Researcher: The target is bacterial 2-amino-4-hydroxy-6-hydroxymethyldihydropteridine pyrophosphokinase.

Target sequence: MAIAYLGLGTNIGNKRRNMITAAALLAERVGDILALSGFYETEPWGFESENFFLNAAVKLKTSFSPLELLRITQRIEKELGRAEKSSGVYHDRIIDIDILLYEDEVLQIPELTLPHPLMHERKFVMEPLAEIAPFVVHPVLKERIIDLKERL

Starting minibinder: MSKAERELLALIVKMGLKNGVDDEFLIKVFFEARINPDALIKLYNMLDDEDKKEIKEFAESTDDPVVKKILEEINQ

Predicted structure:
Amino acid sequence: MAIAYLGLGTNIGNKRRNMITAAALLAERVGDILALSGFYETEPWGFESENFFLNAAVKLKTSFSPLELLRITQRIEKELGRAEKSSGVYHDRIIDIDILLYEDEVLQIPELTLPHPLMHERKFVMEPLAEIAPFVVHPVLKERIIDLKERL
Amino acid sequence: MSKAERELLALIVKMGLKNGVDDEFLIKVFFEARINPDALIKLYNMLDDEDKKEIKEFAESTDDPVVKKILEEINQ
Repeated sequence: MAIAYLGLGTNIGNKRRNMITAAALLAERVGDILALSGFYETEPWGFESENFFLNAAVKLKTSFSPLELLRITQRIEKELGRAEKSSGVYHDRIIDIDILLYEDEVLQIPELTLPHPLMHERKFVMEPLAEIAPFVVHPVLKERIIDLKERL
Repeated sequence: MSKAERELLALIVKMGLKNGVDDEFLIKVFFEARINPDALIKLYNMLDDEDKKEIKEFAESTDDPVVKKILEEINQ
């Protein structure tokens, strides 16, 4: 069993219900959800308030490898995004699911980079992650999540 | 939680979404079900009869002891 941290993002439709749906599918297909952060708004400055992102972080306990986890999260994204495509509108994904950390693994292959590249530069990732995993150490940067978040 | 417990939780929460149950209550159920089933059973009782039947059929299809205890409480 391994601990993984995922980032969730949604900017289309009923954003809170998209988050709850994604969490339910992750619980069904991946493993135990040990924590879910609050939902954080990242409003684009001033021009399209309806297109803001809602972001969260999830702590998972799973028996799946990093690549198996990636395949499941990608399937969830396609299933949710495919339903919107059926409505006949050009579409972004309803939900983005990113693997941020998987234990202390450092992986760099074409399909997957762990830790997630540039996670430490993104407030919409680091704020929710620091809520649920403040003392986890980034295995490349060798700093705690809370310390990385405070520099943003 | 076992796989059967996670499947039951996911099924009931998805049906709550379909039935227009309040988002904050769904989140509460989702995480409280790890501790005890009271909120999950409350959510089940808010669902329509067709969804209740499907949940019972799922619970009857597994031998998971926790899911069986929940089924017993639902059937009271």

Modeller: The structures are computed rather than measured, so every effect on binding is a prediction.

Researcher: The first round makes L17I and L26F in the binder. What do those leucines touch?

Modeller: L17, in helix 1, lies against the target's R17, I20 and T21, and its backbone hydrogen-bonds to R17. L26, in helix 2, also meets target I20. Predicted affinity falls sharply, and the binder cannot be placed reliably. A branch near the backbone or a bulky ring may fit poorly around I20.

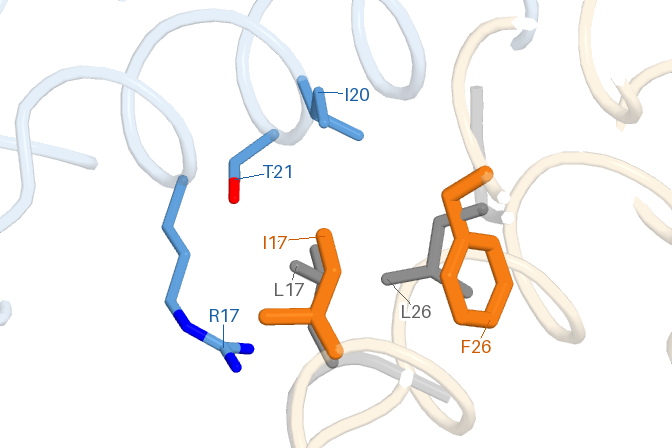
L17I and L26F near target R17, I20 and T21, with old side chains gray, new ones orange and target residues blue. The close-ups each come from a single predicted structure, whose polar contacts are dashed; the text goes by what most predictions agree on, which may be fewer bonds.

Researcher: What about L17D with E24D, again from the starting design?

Modeller: Besides that leucine, this changes E24 in helix 2, which only grazes target R16. The variant underperforms badly in silico, with no dependable binding position. I suspect the cost of putting a charge against the target's nonpolar I20.

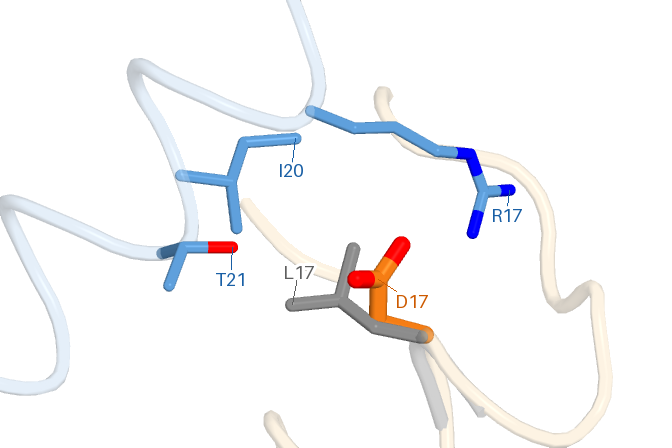
L17D, laid onto the earlier design's pose, near target R17, I20 and T21.

Researcher: And A10S with R34A?

Modeller: A10, in helix 1, sits against target A24 and E28, while R34, in helix 2, brushes target I33 and L34. Predicted affinity falls. The serine keeps both contacts and adds hydrogen bonds to E28 and the A24 backbone, but A34 has no steady partner. The new bonds may not repay the cost of taking a hydroxyl out of water, or the arginine may matter more than it appears to.

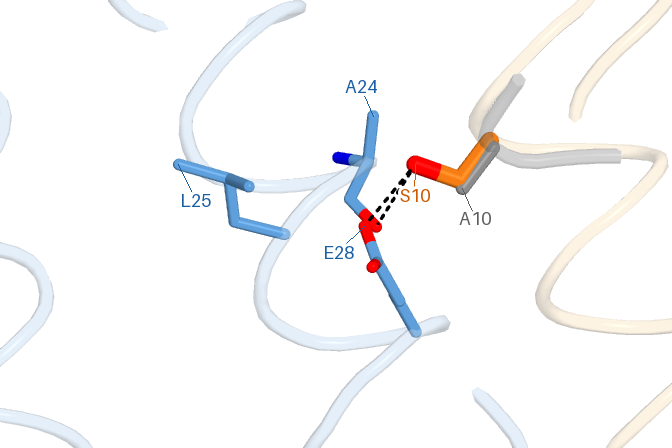
A10S beside target A24, L25 and E28.

Researcher: How do M1N and L26G fare?

Modeller: The binder's M1 makes a backbone hydrogen bond to target D32, and L26 covers target I20. There is a large fall in predicted affinity, and the model settles on no clear complex. Glycine removes a hydrophobic contact and tends to loosen helices, so it is the likelier cause.

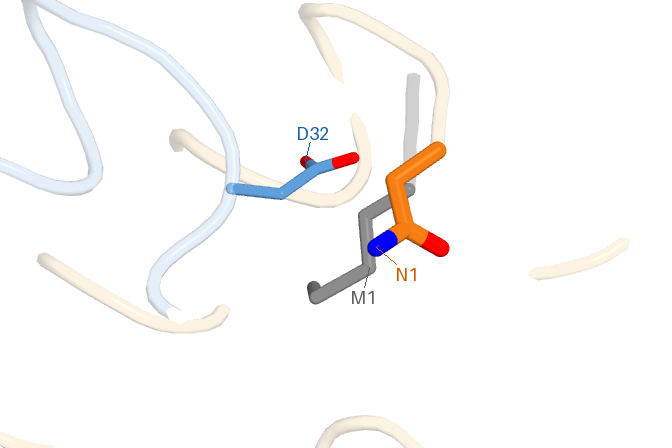
M1N beside target D32.

Researcher: Suppose the binder gets F30Y and F31I.

Modeller: Both rings are in helix 2. F30 rests on the target's A23, A24, A27 and I33, and F31 on its I33, A35 and L36. In silico, the pair underperforms by a wide margin and leaves the binder's placement uncertain. Tyrosine's hydroxyl may be unwelcome in such a nonpolar patch, though isoleucine could contribute.

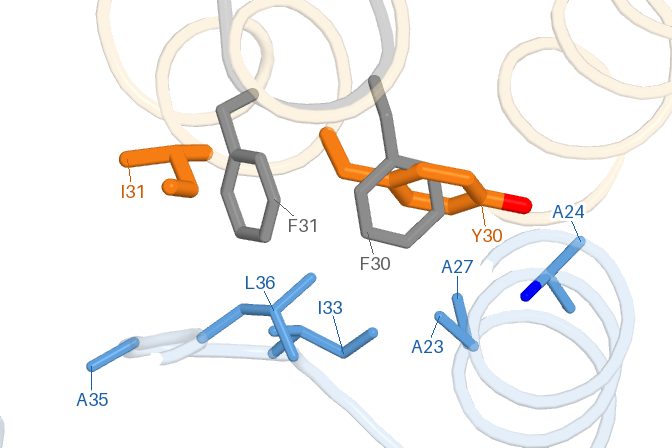
F30Y and F31I with target A23, A24, A27, I33, A35 and L36.

Researcher: What happens with D23Y and R34A?

Modeller: D23, in helix 2, forms a salt bridge with target R17 and touches target I20, while R34 has only its light contacts. Predicted affinity falls. Y23 hydrogen-bonds to target N14 and lies against R16 and I20, but the salt bridge disappears, as does the bond from the binder's V21 backbone to R17. A34 again finds no lasting contact. Losing the charge pair plausibly hurts, but the mutations can't be separated.

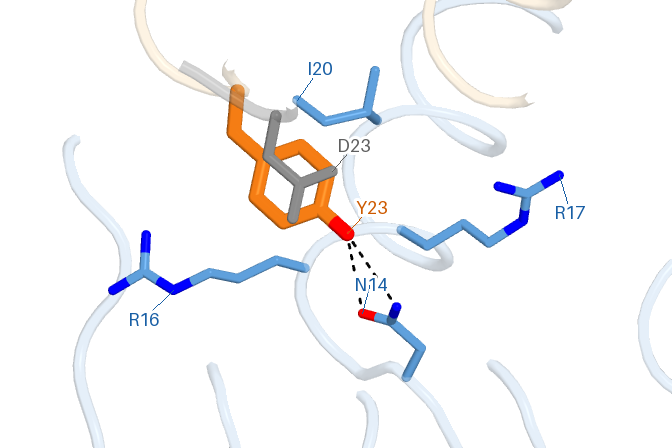
D23Y among target N14, R16, R17 and I20.

Researcher: Next, L17M with I27A?

Modeller: L17 spans target R17, I20 and T21, and I27, in helix 2, meets target I20 and F39. This one underperforms in silico. Methionine retains the leucine's neighbors but not its backbone hydrogen bond, and alanine scarcely reaches the target. The binder also loses K14's salt bridge to target E28 and D23's contact with I20. Thinner hydrophobic coverage may loosen the whole fit.

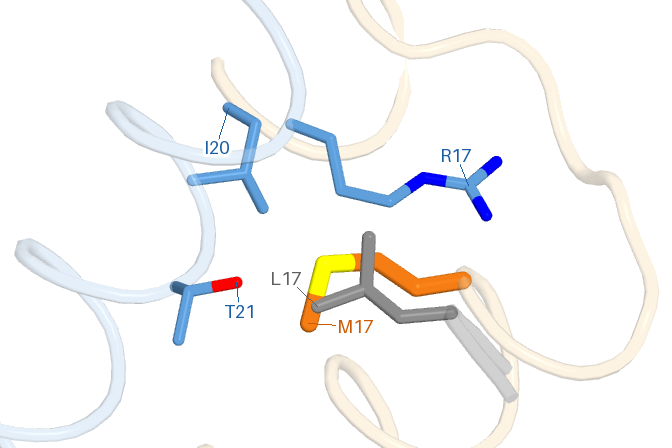
L17M against target R17, I20 and T21.

Researcher: What do D23K and E24Q do?

Modeller: They replace the acid paired with target R17 and the one near target R16. Predicted affinity falls steeply, with no trustworthy arrangement of the two chains. Removing two negative charges and adding a positive one beside those arginines probably turns attraction into repulsion.

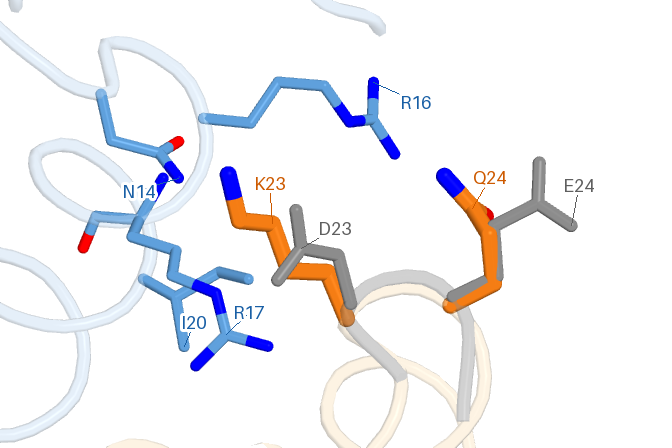
D23K and E24Q, laid onto the earlier design's pose, near target N14, R16, R17 and I20.

Researcher: How about E24M with F31L?

Modeller: E24 is at the fringe by target R16, and F31 covers target I33, A35 and L36. Predicted affinity is about level, so the starting design remains the best design so far. M24 still only skims R16, and L31 keeps just the L36 contact. Apparently neither that acid nor that ring is essential here.

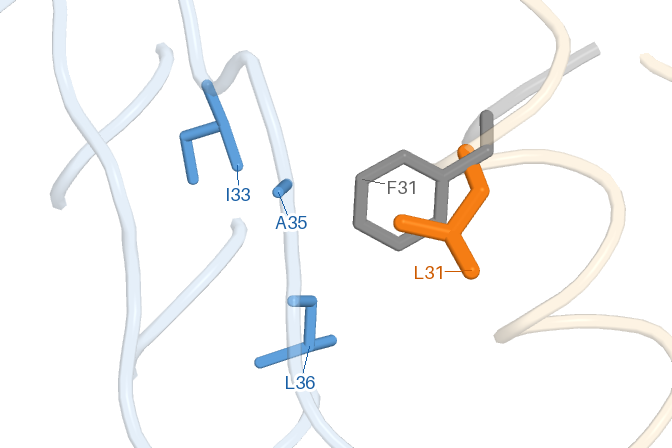
F31L beside target I33, A35 and L36.

Researcher: And if A10S is paired with K14R?

Modeller: Both sites face target A24 and E28 from helix 1, with K14 forming the salt bridge to E28. The variant performs much the same in silico and isn't kept. Serine makes the same hydrogen bonds as before, while arginine preserves the bridge and reaches target L25. That hints that R34A caused the loss in round three, unless K14R is compensating here.

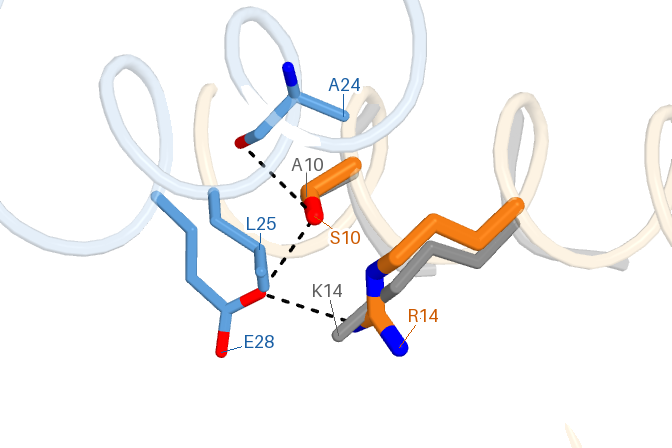
K14R and A10S near target A24, L25 and E28.

Researcher: What comes of D23S with E24M?

Modeller: These again replace the acids facing target R17 and R16. Predicted affinity falls a long way, and no binding position is convincing. Since E24M was tolerated alongside F31L, the likely cause is losing the charge at binder position 23, or both charges together.

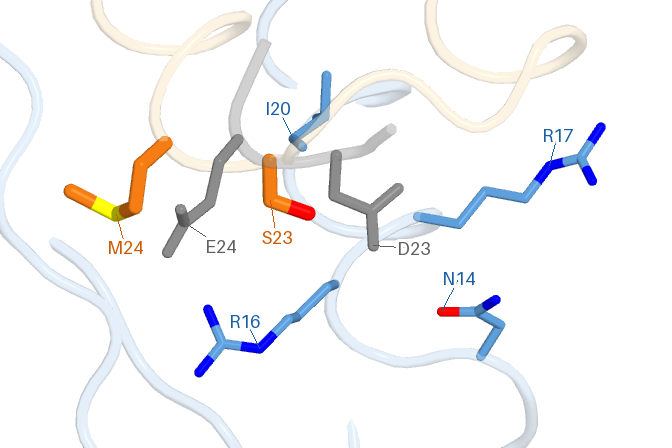
D23S and E24M near target N14, R16, R17 and I20.

Researcher: Now take V21M and L26V.

Modeller: V21, in the loop between the binder's first two helices, bonds to target R17 through its backbone, and L26 leans on target I20. The variant underperforms heavily in silico. M21 keeps the backbone bond, but V26 hardly reaches I20. Leucine's length and shape may matter, since larger and smaller replacements have all accompanied losses, though never as lone mutations.

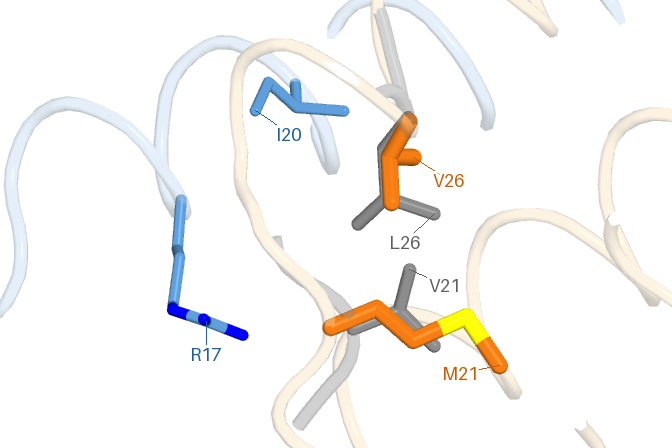
L26V and V21M near target R17 and I20.

Researcher: What about L17F with V21I?

Modeller: Both original residues hydrogen-bond to target R17 through their backbones, and L17 also contacts target I20 and T21. Predicted affinity falls markedly, leaving the complex ill-defined. No contacts are available to explain it, but the site may be particular about shape as well as hydrophobicity.

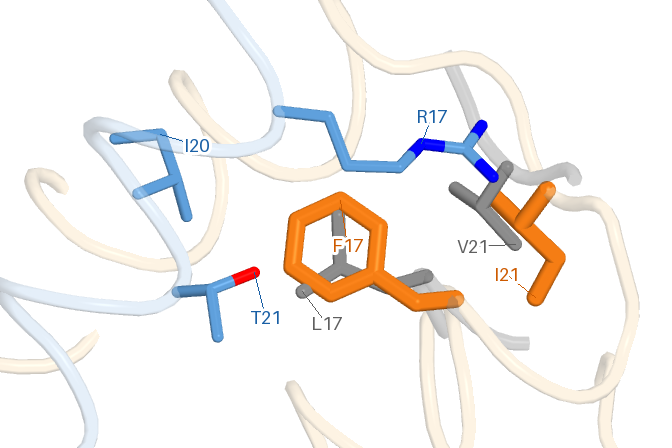
L17F and V21I near target R17, I20 and T21.

Researcher: How does D23E with F30L compare?

Modeller: D23 pairs with target R17 and touches I20, while F30 covers target A23, A24, A27 and I33. Predicted affinity rises sharply, making this the best design so far, and both mutations carry forward. E23 still touches I20 but bridges to R16 instead, and L30 rests on A24 alone.

Elsewhere, binder V13 now meets target A24 and binder R6 meets target E28. However, V21 loses its backbone bond, and binder E7 comes near the like-charged E28. A longer acid and a smaller hydrophobic side chain may let the helices seat better, but neither mutation can take sole credit.

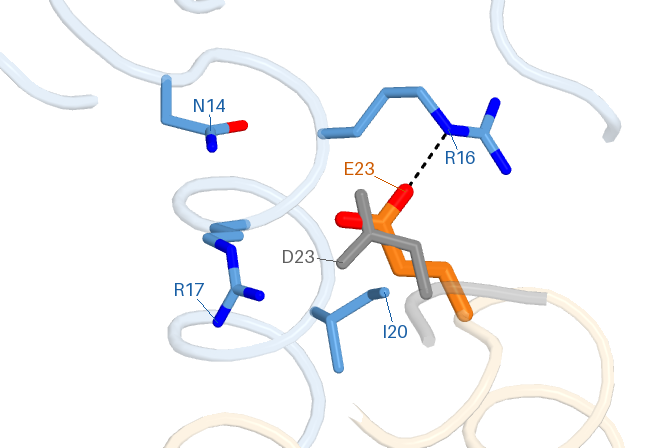
D23E among target N14, R16, R17 and I20.

Researcher: On that design, what do E24D and F31N do?

Modeller: E24 still makes only glancing contact with target R16, and F31 now lies on target L34 and A35. The variant outperforms its parent in silico and becomes the best design so far, with both mutations kept. D24 forms a salt bridge with R16, while N31 touches target L36 and hydrogen-bonds to its backbone. Binder E23 gains contact with R16 and L30 with L36, while target E28 loses both its R6 contact and its close approach to E7.

The shorter acid seems well placed, and an amide suits exposed backbone on a strand, though their shares are unknown. E24D also appeared in round two, which casts more suspicion on L17D there.

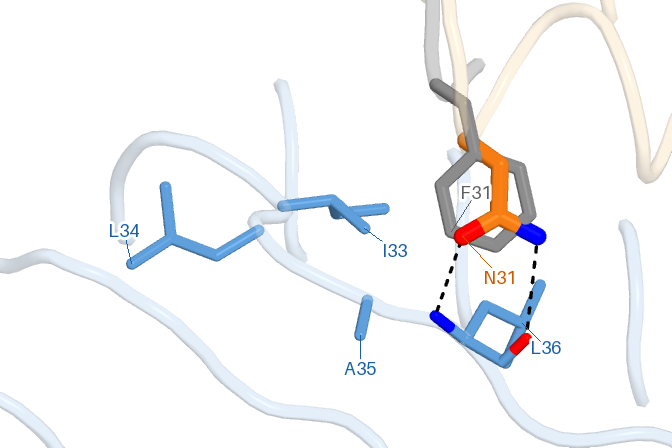
F31N beside target I33, L34, A35 and L36.

Researcher: From there, what about R6E and E7L?

Modeller: In helix 1, R6 hydrogen-bonds to the backbone of target A27 and lies against A27 and G31, while E7 just brushes target E28. Predicted affinity falls far below that of the best design so far. E6 keeps the G31 contact but loses the bond and sits near the target's negative D32. Binder A10 also leaves target A24. L7 gains contact with E28 and binder K3 bonds to that residue's backbone, but these seem unable to offset the charge reversal.

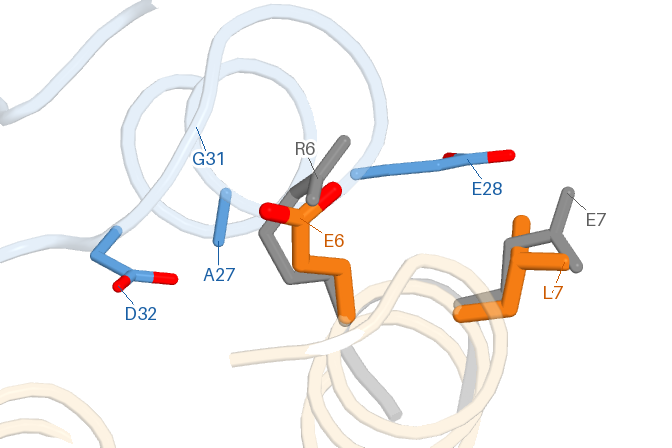
R6E and E7L near target A27, E28, G31 and D32.

Researcher: And R6F with L17E?

Modeller: R6 holds the target's A27 backbone, and L17 covers target R17, I20 and T21. This pair underperforms severely in silico, with no reliable docking. Phenylalanine's ring cannot supply arginine's hydrogen bond, and glutamate puts a charge on a hydrophobic contact. Either could be responsible.

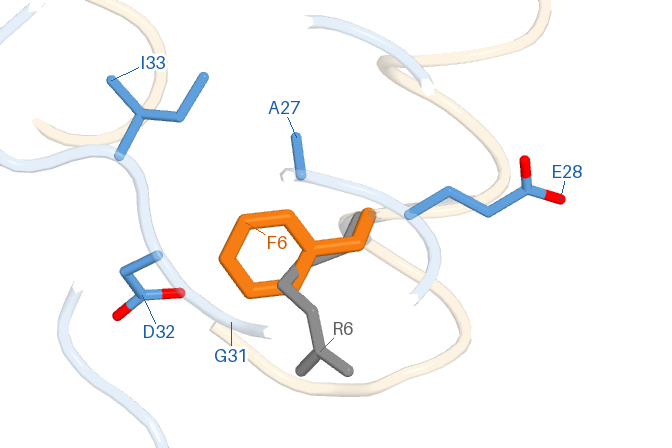
R6F, laid onto the earlier design's pose, near target A27, E28, G31, D32 and I33.

Researcher: What happens with N31V and R34H?

Modeller: N31 bonds to the backbone of target L36, and R34 now rests against target D32 and L34. Predicted affinity is essentially unchanged, so neither is adopted. Valine loses the bond and only skims the strand, while histidine keeps both contacts and bonds to the backbone of target I33. Binder I27 gains contact with L36, but L30 loses it, and E23 lies less closely against R16. The gains and losses may simply cancel.

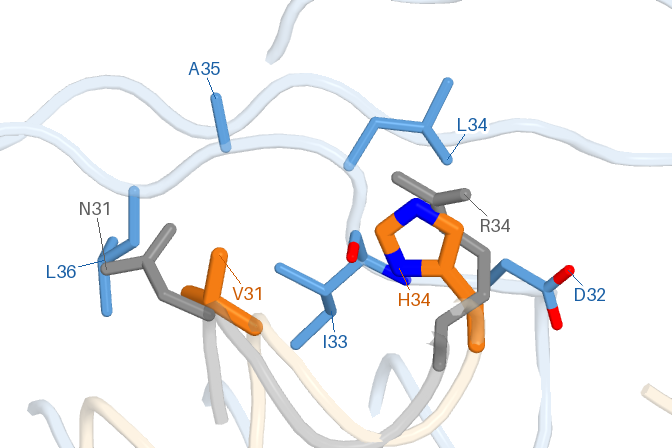
R34H and N31V along target D32, I33, L34, A35 and L36.

Researcher: Which design is best overall?

Modeller: The one from round fifteen, carrying D23E, E24D, F30L and F31N. Its interface is confidently modelled, and its predicted affinity is far above the starting design's.

Final sequence: MSKAERELLALIVKMGLKNGVDEDFLIKVLNEARINPDALIKLYNMLDDEDKKEIKEFAESTDDPVVKKILEEINQ

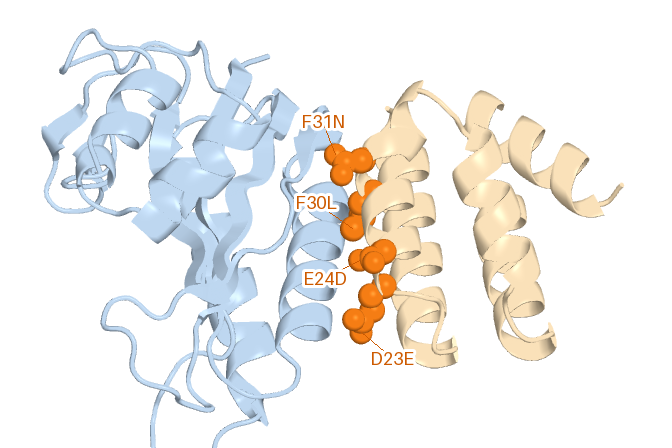
The whole final complex, with the target pale blue, the binder pale orange and side chains that differ from the start as orange spheres.

Researcher: So what does this target want from a binder?

Modeller: The mutations came in pairs, so each preference is an inference. The predictions favor hydrophobic coverage of the target helix, with binder L17, L26 and I27 around target I20, and A10, V13 and L30 around target A24. Charged partners flank that core: binder E23 and D24 face target R16, and a positive residue at binder position 14 faces target E28. Arginine is favored at binder position 6, where it bonds to the target's A27 backbone. Along the target strand, binder position 31 is more forgiving, and position 34 appears to accept arginine or histidine.

The predictions argue against replacing the binder's leucines at 17 and 26, trimming 27 or 34 to alanine, putting tyrosine at 30, removing the negative charge at 23, or placing an acid at 6 beside target D32.